Minibinder design against L-fucose mutarotase

Target, L-fucose mutarotase: MLKGLDPLLSPELLFTLRAMGHGDEIAIVDGNYPGVEHARRLIRLDGHHLIPVLNAVLSVLPIDDFVPEAIFRSTVKAERDKLDPVHEEMIDCCARHEPHRQVVPLVGPDFYGRVRAAHALIQTSEPRLYANIILRKGVIYPREGGQTEVDPFVY

Starting binder, 89 residues: GKKYMSLEEAAEFLLGPALSSLEKDGFTPEELAEFRVLARKAAAEFIAEHADAEESEMDAIRYKLYQKLRELSVKVSEAYYEKVEAAKQ

Folding the sequences together gives this model.
């Protein structure tokens, strides 16, 4: 356990998030997602639901804000715009951390293809269907004077 | 103590991450060079518009410069995605 870090951020997860470069992506998937087949790097968070894991990751992972779309979710079958309760919870969670980023729906093959290209995949035990999300890592700017908050113009 | 970038320094500082994001999406060196020209022009116009700004206004102005360059990057990205999608025809 470390001060200032969510307990869900295991050693393997912290290593993976820290090792990701700008523009690398990480998926967080529900309990039914075929994570072993799709993952380039598999992180298991068995026994945990998706939203707490998403909140933990977003507490440390900067999101790319120089591209129009940096957060992607799976859809209810081919229904691009339909929101199940878990999708509303994802959107609310993301808005708390990244209020100017949209959670963009990706239908079927586009979502799966993007997961397969992602740097890593976090397998959760989320029992709700279609509960999958992809995050694109952004940048933390260097600072002078040992600042602890990110402000792109203070150094 | 804190040291704040000038508007010119902030514009150049933001250009690197913007170019890096576009490169990750597959922009060619030519497309990146075009974005650099557009971004520098937009930044120069913005800086000129705020030449008389008081020190108390500078935090807000630096944030607006960031928003302007971010919006330009997003717009250029959208045009790129449309082009890539069209080429799959």
């Amino acid at each position: 356990m470390l001060k200032g870090l969510d307990p869900l951020l295991s050693p393997e997860l912290l290593f993976t998030l820290r090792a990701m470069g700008h523009g690398d992506e990480i998926a967080i998937v529900d309990g039914n997602y075929p994570g072993v087949e799709h993952a380039r790097r598999l992180i298991r968070l068995d026994g945990h639901h998706l939203i707490p894991v998403l909140n933990a990751v977003l507490s440390v992972l900067p999101i790319d804000d120089f591209v129009p779309e940096a957060i992607f979710r799976s859809t209810v079958k081919a229904e691009r715009d339909k929101l199940d309760p878990v999708h509303e919870e994802m959107i609310d969670c993301c808005a708390r951390h990244e209020p100017h980023r949209q959670v963009v729906p990706l239908v079927g093959p586009d979502f799966y293809g993007r997961v397969r290209a992602a740097h890593a995949l976090i397998q959760t035990s989320e029992p709700r269907l279609y509960a999958n999300i992809i995050l694109r890592k952004g940048v933390i700017y260097p600072r002078e004077g040992g600042q602890t908050e990110v402000d792109p113009f203070v150094y | 103590g804190k040291k704040y970038m000038s508007l010119e320094e902030a514009a150049e500082f933001l250009l690197g991450p913007a170019l890096s994001s576009l490169e990750k999406d597959g922009f060619t060196p030519e497309e990146l060079a075009e974005f650099r020209v557009l971004a520098r022009k937009a930044a120069a116009e913005f800086i000129a518009e705020h030449a008389d700004a008081e020190e108390s206004e500078m935090d807000a102005i630096r944030y607006k410069l960031y928003q302007k360059l971010r919006e330009l990057s997003v717009k250029v990205s959208e045009a790129y995605y449309e082009k890539v999608e069209a080429a799959k025809q």

The site was made mostly of target loops: H22, the stretch from D64 to E69, the stretch from V139 to E144, and the tail from D151 to Y155. Strand residues G23, D24 and R136 completed it. The starting binder ran its N-terminal loop along the target's tail, laid helix 1 across the target's F153, F66 and R136, and set helix 3 against the loop bearing D65 and P68.

All structures here were modeled, and the effects on binding are estimates from those models, untested by experiment. Each mutant was made from the template, meaning the best design up to that point, and compared with it. Swaps always refer to binder residues.

1. With A18S and Y66N introduced, the predicted affinity of the binder for the target fell. In the template, A18 in helix 1 and Y66 in helix 3 both touched the target's F66, and Y66 also hydrogen-bonded to the target's D65. The mutant could not be placed reliably, so its contacts were unknown. Polar replacements probably made a poorer surface for the F66 ring, though neither swap could be blamed individually. Both were dropped.

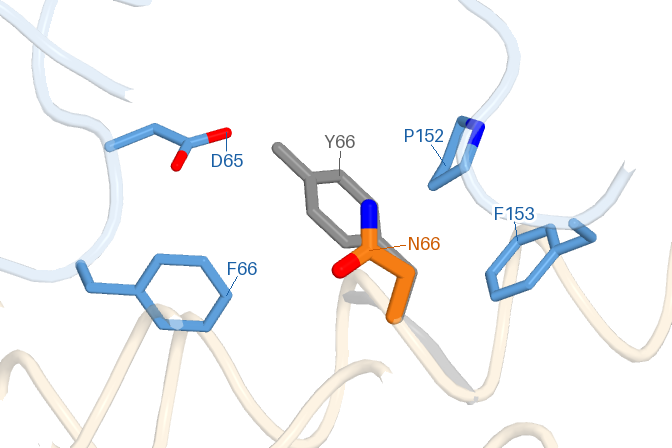
Y66N near target D65, F66, P152 and F153, with the mutant laid onto the template's pose; in close-ups the old side chain is gray, the new one orange and target residues blue. Dashes in these pictures mark polar contacts in a single prediction; the text follows the consensus of the predictions, so the two can differ.

2. The F13M mutant was built from the same template and was predicted to be neither stronger nor weaker toward the target. F13, in helix 1, had rested against the target's P152, while methionine reached both P152 and F153. One hydrophobic side chain apparently stood in for another, and the extra contact brought no clear benefit. F13 stayed.

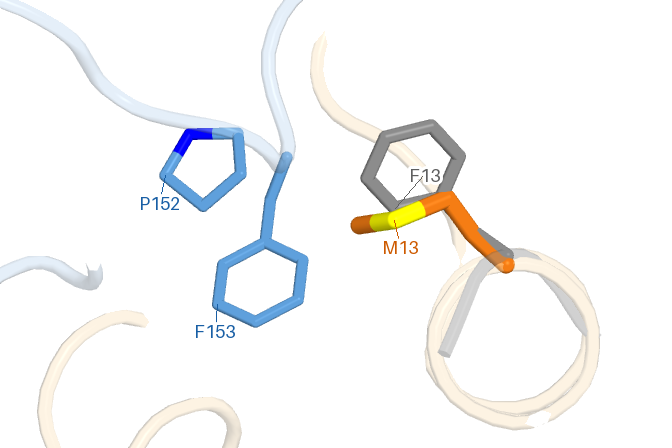
F13M beside target P152 and F153, with the old binder laid onto the new pose.

3. Y81M, when placed in the template, left predicted binding where it was. Tyrosine and methionine at this helix 3 position both lay against the target's P68, suggesting that either could cover the proline ring. Elsewhere, the binder's S20 gained contact with the target's H22, and its R70 lost contact with the target's D65. The template was unchanged.

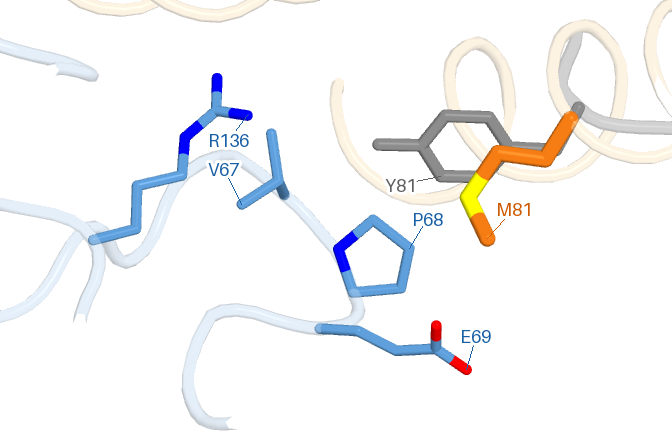
Y81M with target V67, P68, E69 and R136.

4. Provided Y4K and L14I were present, the binder's modeled hold on the target tightened. In the N-terminal loop, K4 kept the tyrosine's contact with the target's V154 and added a salt bridge to D151. In helix 1, L14 had touched the target's Y141 and F153, whereas I14 touched F66 and F153. The binder's Y66 also lost its packing against the target's D65. The new charge pair and the reshaped hydrophobic contact were both plausible contributors. This mutant became the template.

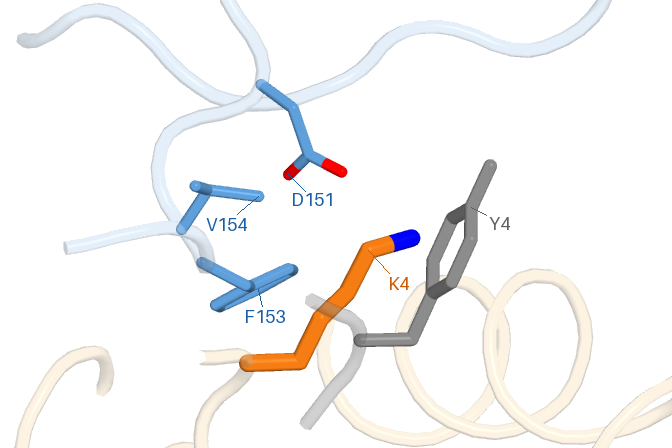
Y4K with target D151, F153 and V154.

5. In the presence of F13Y and E78R, predicted binding appeared unaffected. In the current template, F13 touched the target's Y141, P152 and F153 and made a backbone hydrogen bond to Y141. Tyrosine kept only the P152 and F153 contacts. In helix 3, R78 lay against the target's P68 as glutamate had, so reversing the charge found no new partner. Neither swap was kept.

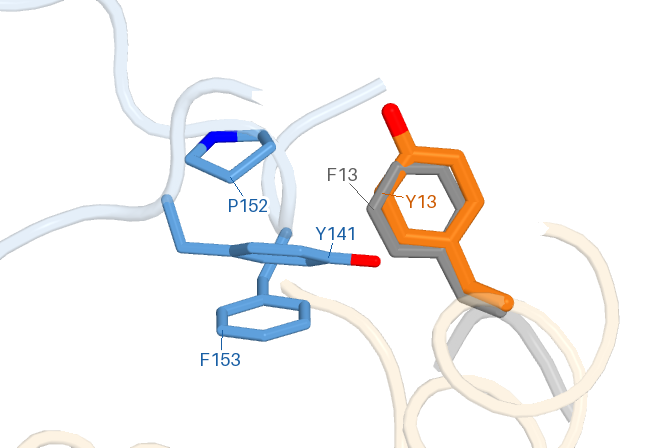
F13Y with target Y141, P152 and F153.

6. With I14L introduced, the predicted affinity fell. Returning to leucine traded contact with the target's F66 for contact with Y141, while F153 stayed covered. Because K4 was still present, this mutant isolated position 14 and showed that isoleucine mattered in its own right. The two side chains are the same size, so isoleucine's branching close to the backbone probably fitted better between the two target phenylalanines. I14 was retained.

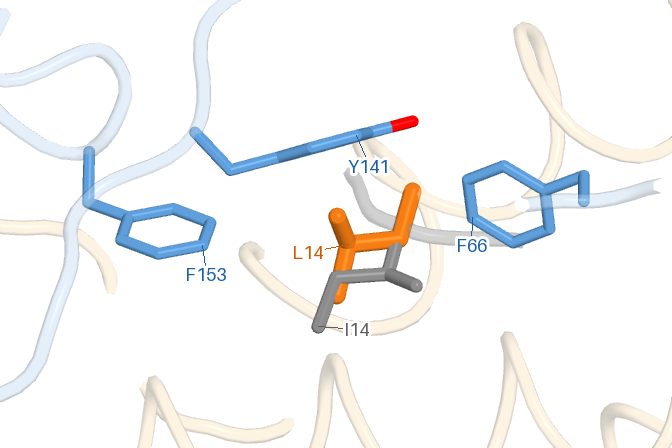
I14L among target F66, Y141 and F153.

7. The mutant carrying Q67N and E78K was computed to bind about as strongly as the template. Both positions lay in helix 3. Neither glutamine nor asparagine at 67 made lasting contact with the target, and K78 leaned on the target's P68 just as E78 had. The binder's P17 picked up a contact with the target's F66. As in mutant 5, position 78 seemed to need only a side chain long enough to meet P68, whatever its charge. The swaps were not carried forward.

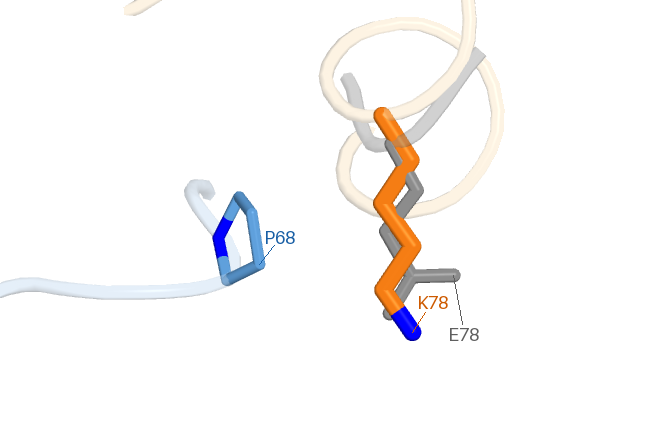
E78K next to target P68.

8. P17H and Y81M, when placed in the template, shifted predicted binding strongly in the binder's favor. P17, in helix 1, had touched the target's V139 and made a backbone hydrogen bond to H22. Histidine gave up that bond but lay against both F66 and V139 and hydrogen-bonded to Y141. M81 reached the target's E69 as well as P68, and the binder's I14 gained contact with Y141. Histidine offers a flat ring with polar nitrogens, which suits a hydrophobic patch edged by a tyrosine hydroxyl, and replacing proline may also have steadied the helix. Y81M had been neutral in mutant 3, which pointed toward H17, but that test used an earlier template and P17H was never tried alone. Both swaps entered the template.

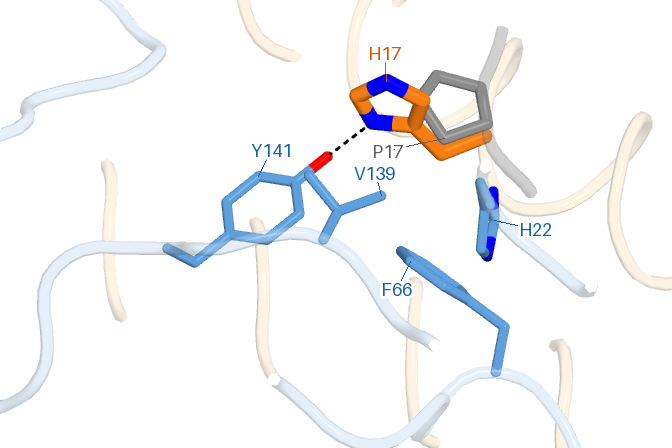
P17H with target H22, F66, V139 and Y141.

9. With D25Q present, the binder's modeled hold on the target loosened sharply. D25, in helix 1, had formed a salt bridge with the target's R136, while glutamine only grazed R136 and V67. Glutamine is polar but longer and uncharged, so the loss of the charge pair was the likely cause. D25 stayed.

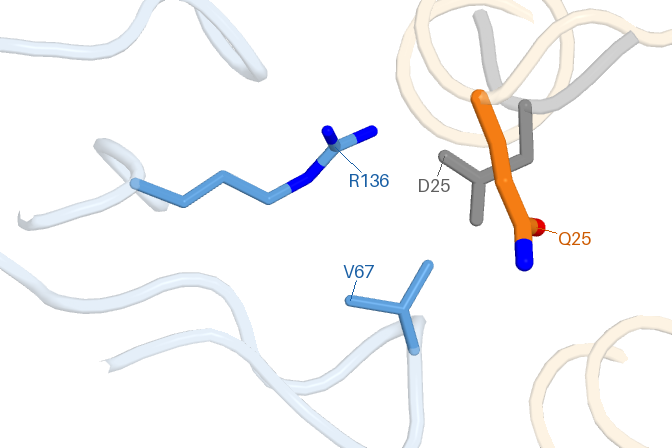
D25Q with target V67 and R136.

10. In the presence of S20E, predicted binding appeared enhanced. Serine at this helix 1 position had scarcely reached the target's H22, and the longer glutamate hydrogen-bonded to it. The neighboring S21 gained a hydrogen bond to H22 and lost one to the target's R136, while the binder's Y63 gained one to the backbone of the target's E144. A carboxylate with enough reach to meet the histidine probably explained the gain, perhaps helped by these adjustments. This mutant became the template.

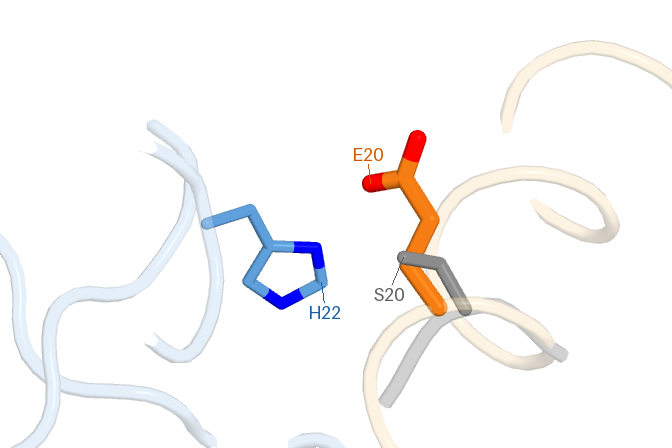
S20E beside target H22.

11. With D25K and Y66F introduced, the predicted affinity fell steeply. In the template, D25 paired with the target's R136, and Y66 hydrogen-bonded to the target's D65 while lying against F66 and Y141. The mutant had no dependable modeled placement. Lysine would bring a positive charge toward R136, and phenylalanine lacks the hydroxyl that could bond to D65. Mutant 9 suggested that losing D25 might be enough to explain the result, leaving the cost of Y66F unknown. Both swaps were dropped.

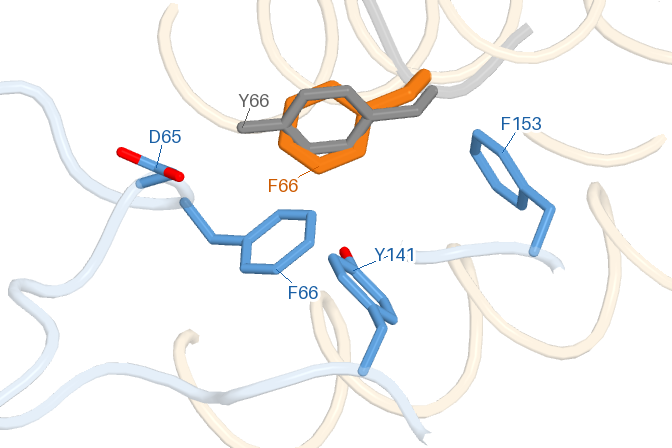
Y66F with target D65, F66, Y141 and F153.

12. The A18Y mutant was predicted to be a much weaker binder than the template. The methyl group of A18 had sat directly against the target's F66, and with tyrosine there the model settled on no convincing bound arrangement. The likeliest reading was that the large ring had no room and kept helix 1 from seating. A18 was retained.

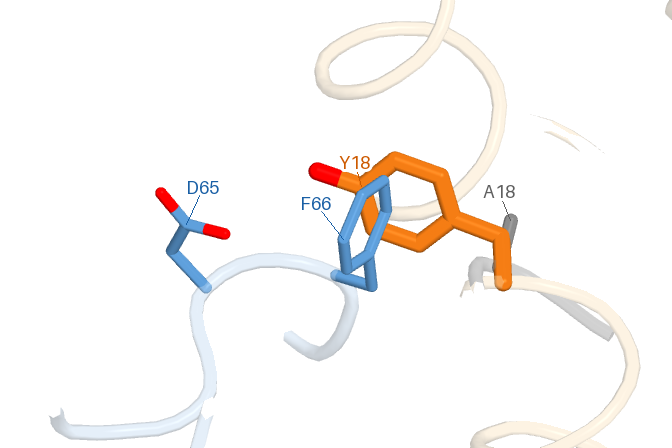
A18Y near target D65 and F66, with the mutant laid onto the template's pose.

13. E20S and M81Y, when placed in the template, shifted predicted binding sharply for the worse. Both restored starting residues. S20 only brushed the target's H22, and the binder's S21 switched a hydrogen bond from H22 back to R136. Y81 kept the contact with the target's P68 but lost E69. Losing the bonds to H22 fitted the result of mutant 10. The size of the drop hinted that M81 also helped in this template, although the pair could not establish that. E20 and M81 stayed.

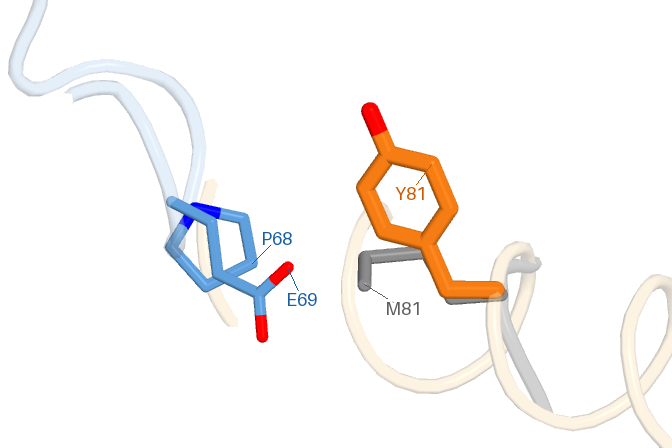
M81Y with target P68 and E69.

14. When H17F and S21T were present, the modeled hold on the target loosened. F17 still covered the target's F66 and V139 and made a backbone hydrogen bond to H22, but it could not reproduce histidine's bond to Y141. The binder's F13 and I14 lost contact with Y141 as well. T21 kept serine's bonds to the target's D64 and R136, added another to R136 and touched H22, D64 and F66, but no longer hydrogen-bonded to H22. The binder's S77 gained contact with the target's V67. The new contacts evidently did not make up for what was lost, possibly around Y141, though the swaps were not separated. Neither was kept.

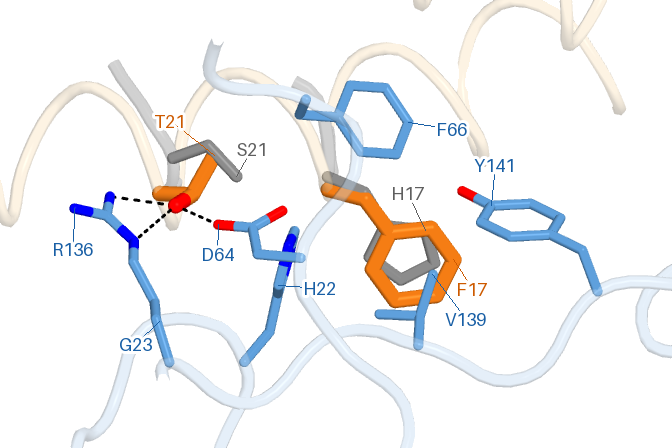
S21T and H17F with target H22, G23, D64, F66, R136, V139 and Y141.

15. In the presence of R62M and R70H, predicted binding appeared greatly diminished. Both positions lay in helix 3. M62 touched the target's F153 as arginine had, and H70 kept the contacts with D65 and F66 while adding a hydrogen bond to the D65 backbone. The binder's K4 moved its packing from the target's V154 to F153. These contacts did not explain so large a loss. Removing two positive charges near an acidic surface may have mattered, although neither arginine had formed a salt bridge with the target. Both arginines stayed.

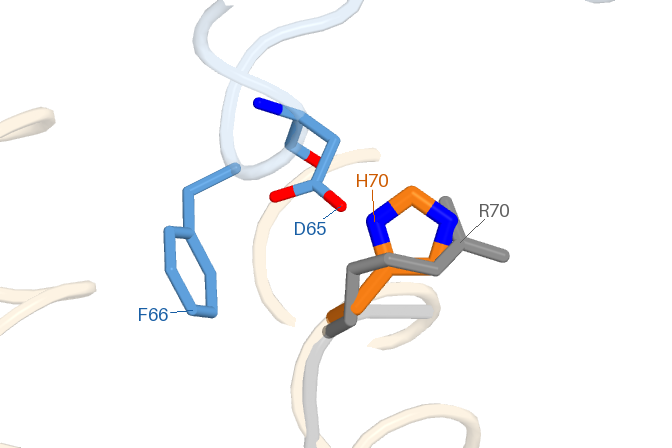
R70H with target D65 and F66.

16. With F13A introduced, the predicted affinity held steady. Alanine gave up the ring's packing against the target's Y141, P152 and F153 and only skimmed Y141, while the binder's E9 gained contact with the target's Y155. Taken with the methionine and tyrosine mutants, this suggested that position 13 contributed little despite its extensive contacts. The template was unchanged.

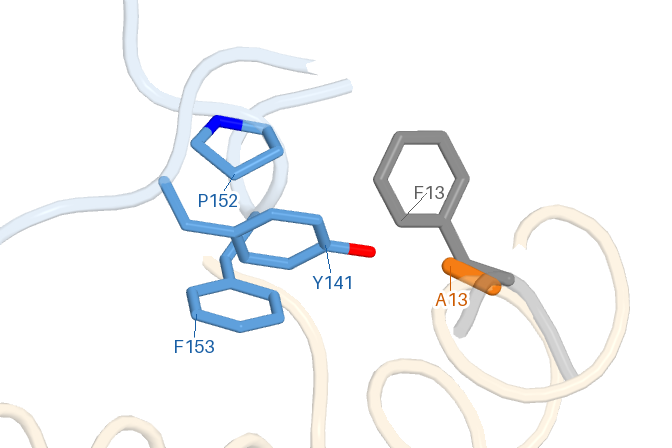
F13A with target Y141, P152 and F153.

The best design overall was mutant 10, which carried Y4K, L14I, P17H, S20E and Y81M. It had a confidently modeled interface and was predicted to bind far better than the starting binder.

Final binder: GKKKMSLEEAAEFILGHALESLEKDGFTPEELAEFRVLARKAAAEFIAEHADAEESEMDAIRYKLYQKLRELSVKVSEAYMEKVEAAKQ

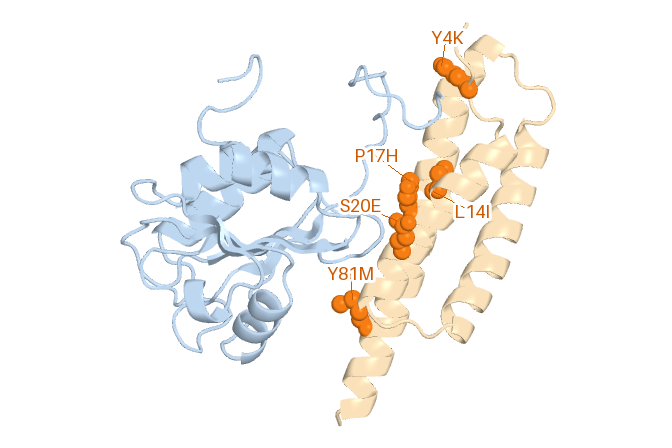
The whole final complex, with the target pale blue, the binder pale orange and the side chains that differ from the start shown as orange spheres.

The predictions favored a binder that fitted closely around the target's F66, Y141 and F153. That meant isoleucine rather than leucine at binder position 14 and a small side chain, alanine, at 18. Histidine at 17, able both to pack and to hydrogen-bond to Y141, was part of the largest gain. On the polar side, the models favored an aspartate at 25 facing the target's R136 and a glutamate at 20 reaching H22.

Other features of the best design were supported only by combined swaps or by their contacts. The binder's K3 and M5 paired backbone to backbone with the target's tail, K4 met D151, and S21 bonded to H22, D64 and R136. In helix 3, Y66 bonded to the target's D65, R62 and R70 lay against F153 and the D65 loop, and M81 covered P68 and E69.

The predictions argued against bulk at binder position 18, loss of the negative charge at 25, and replacing both arginines at 62 and 70. They also disfavored both mutants that removed Y66, though each carried a second swap. Positions 13, 67 and 78 tolerated the changes tried, so the models favored a good fit and matched polar partners over additional contact alone.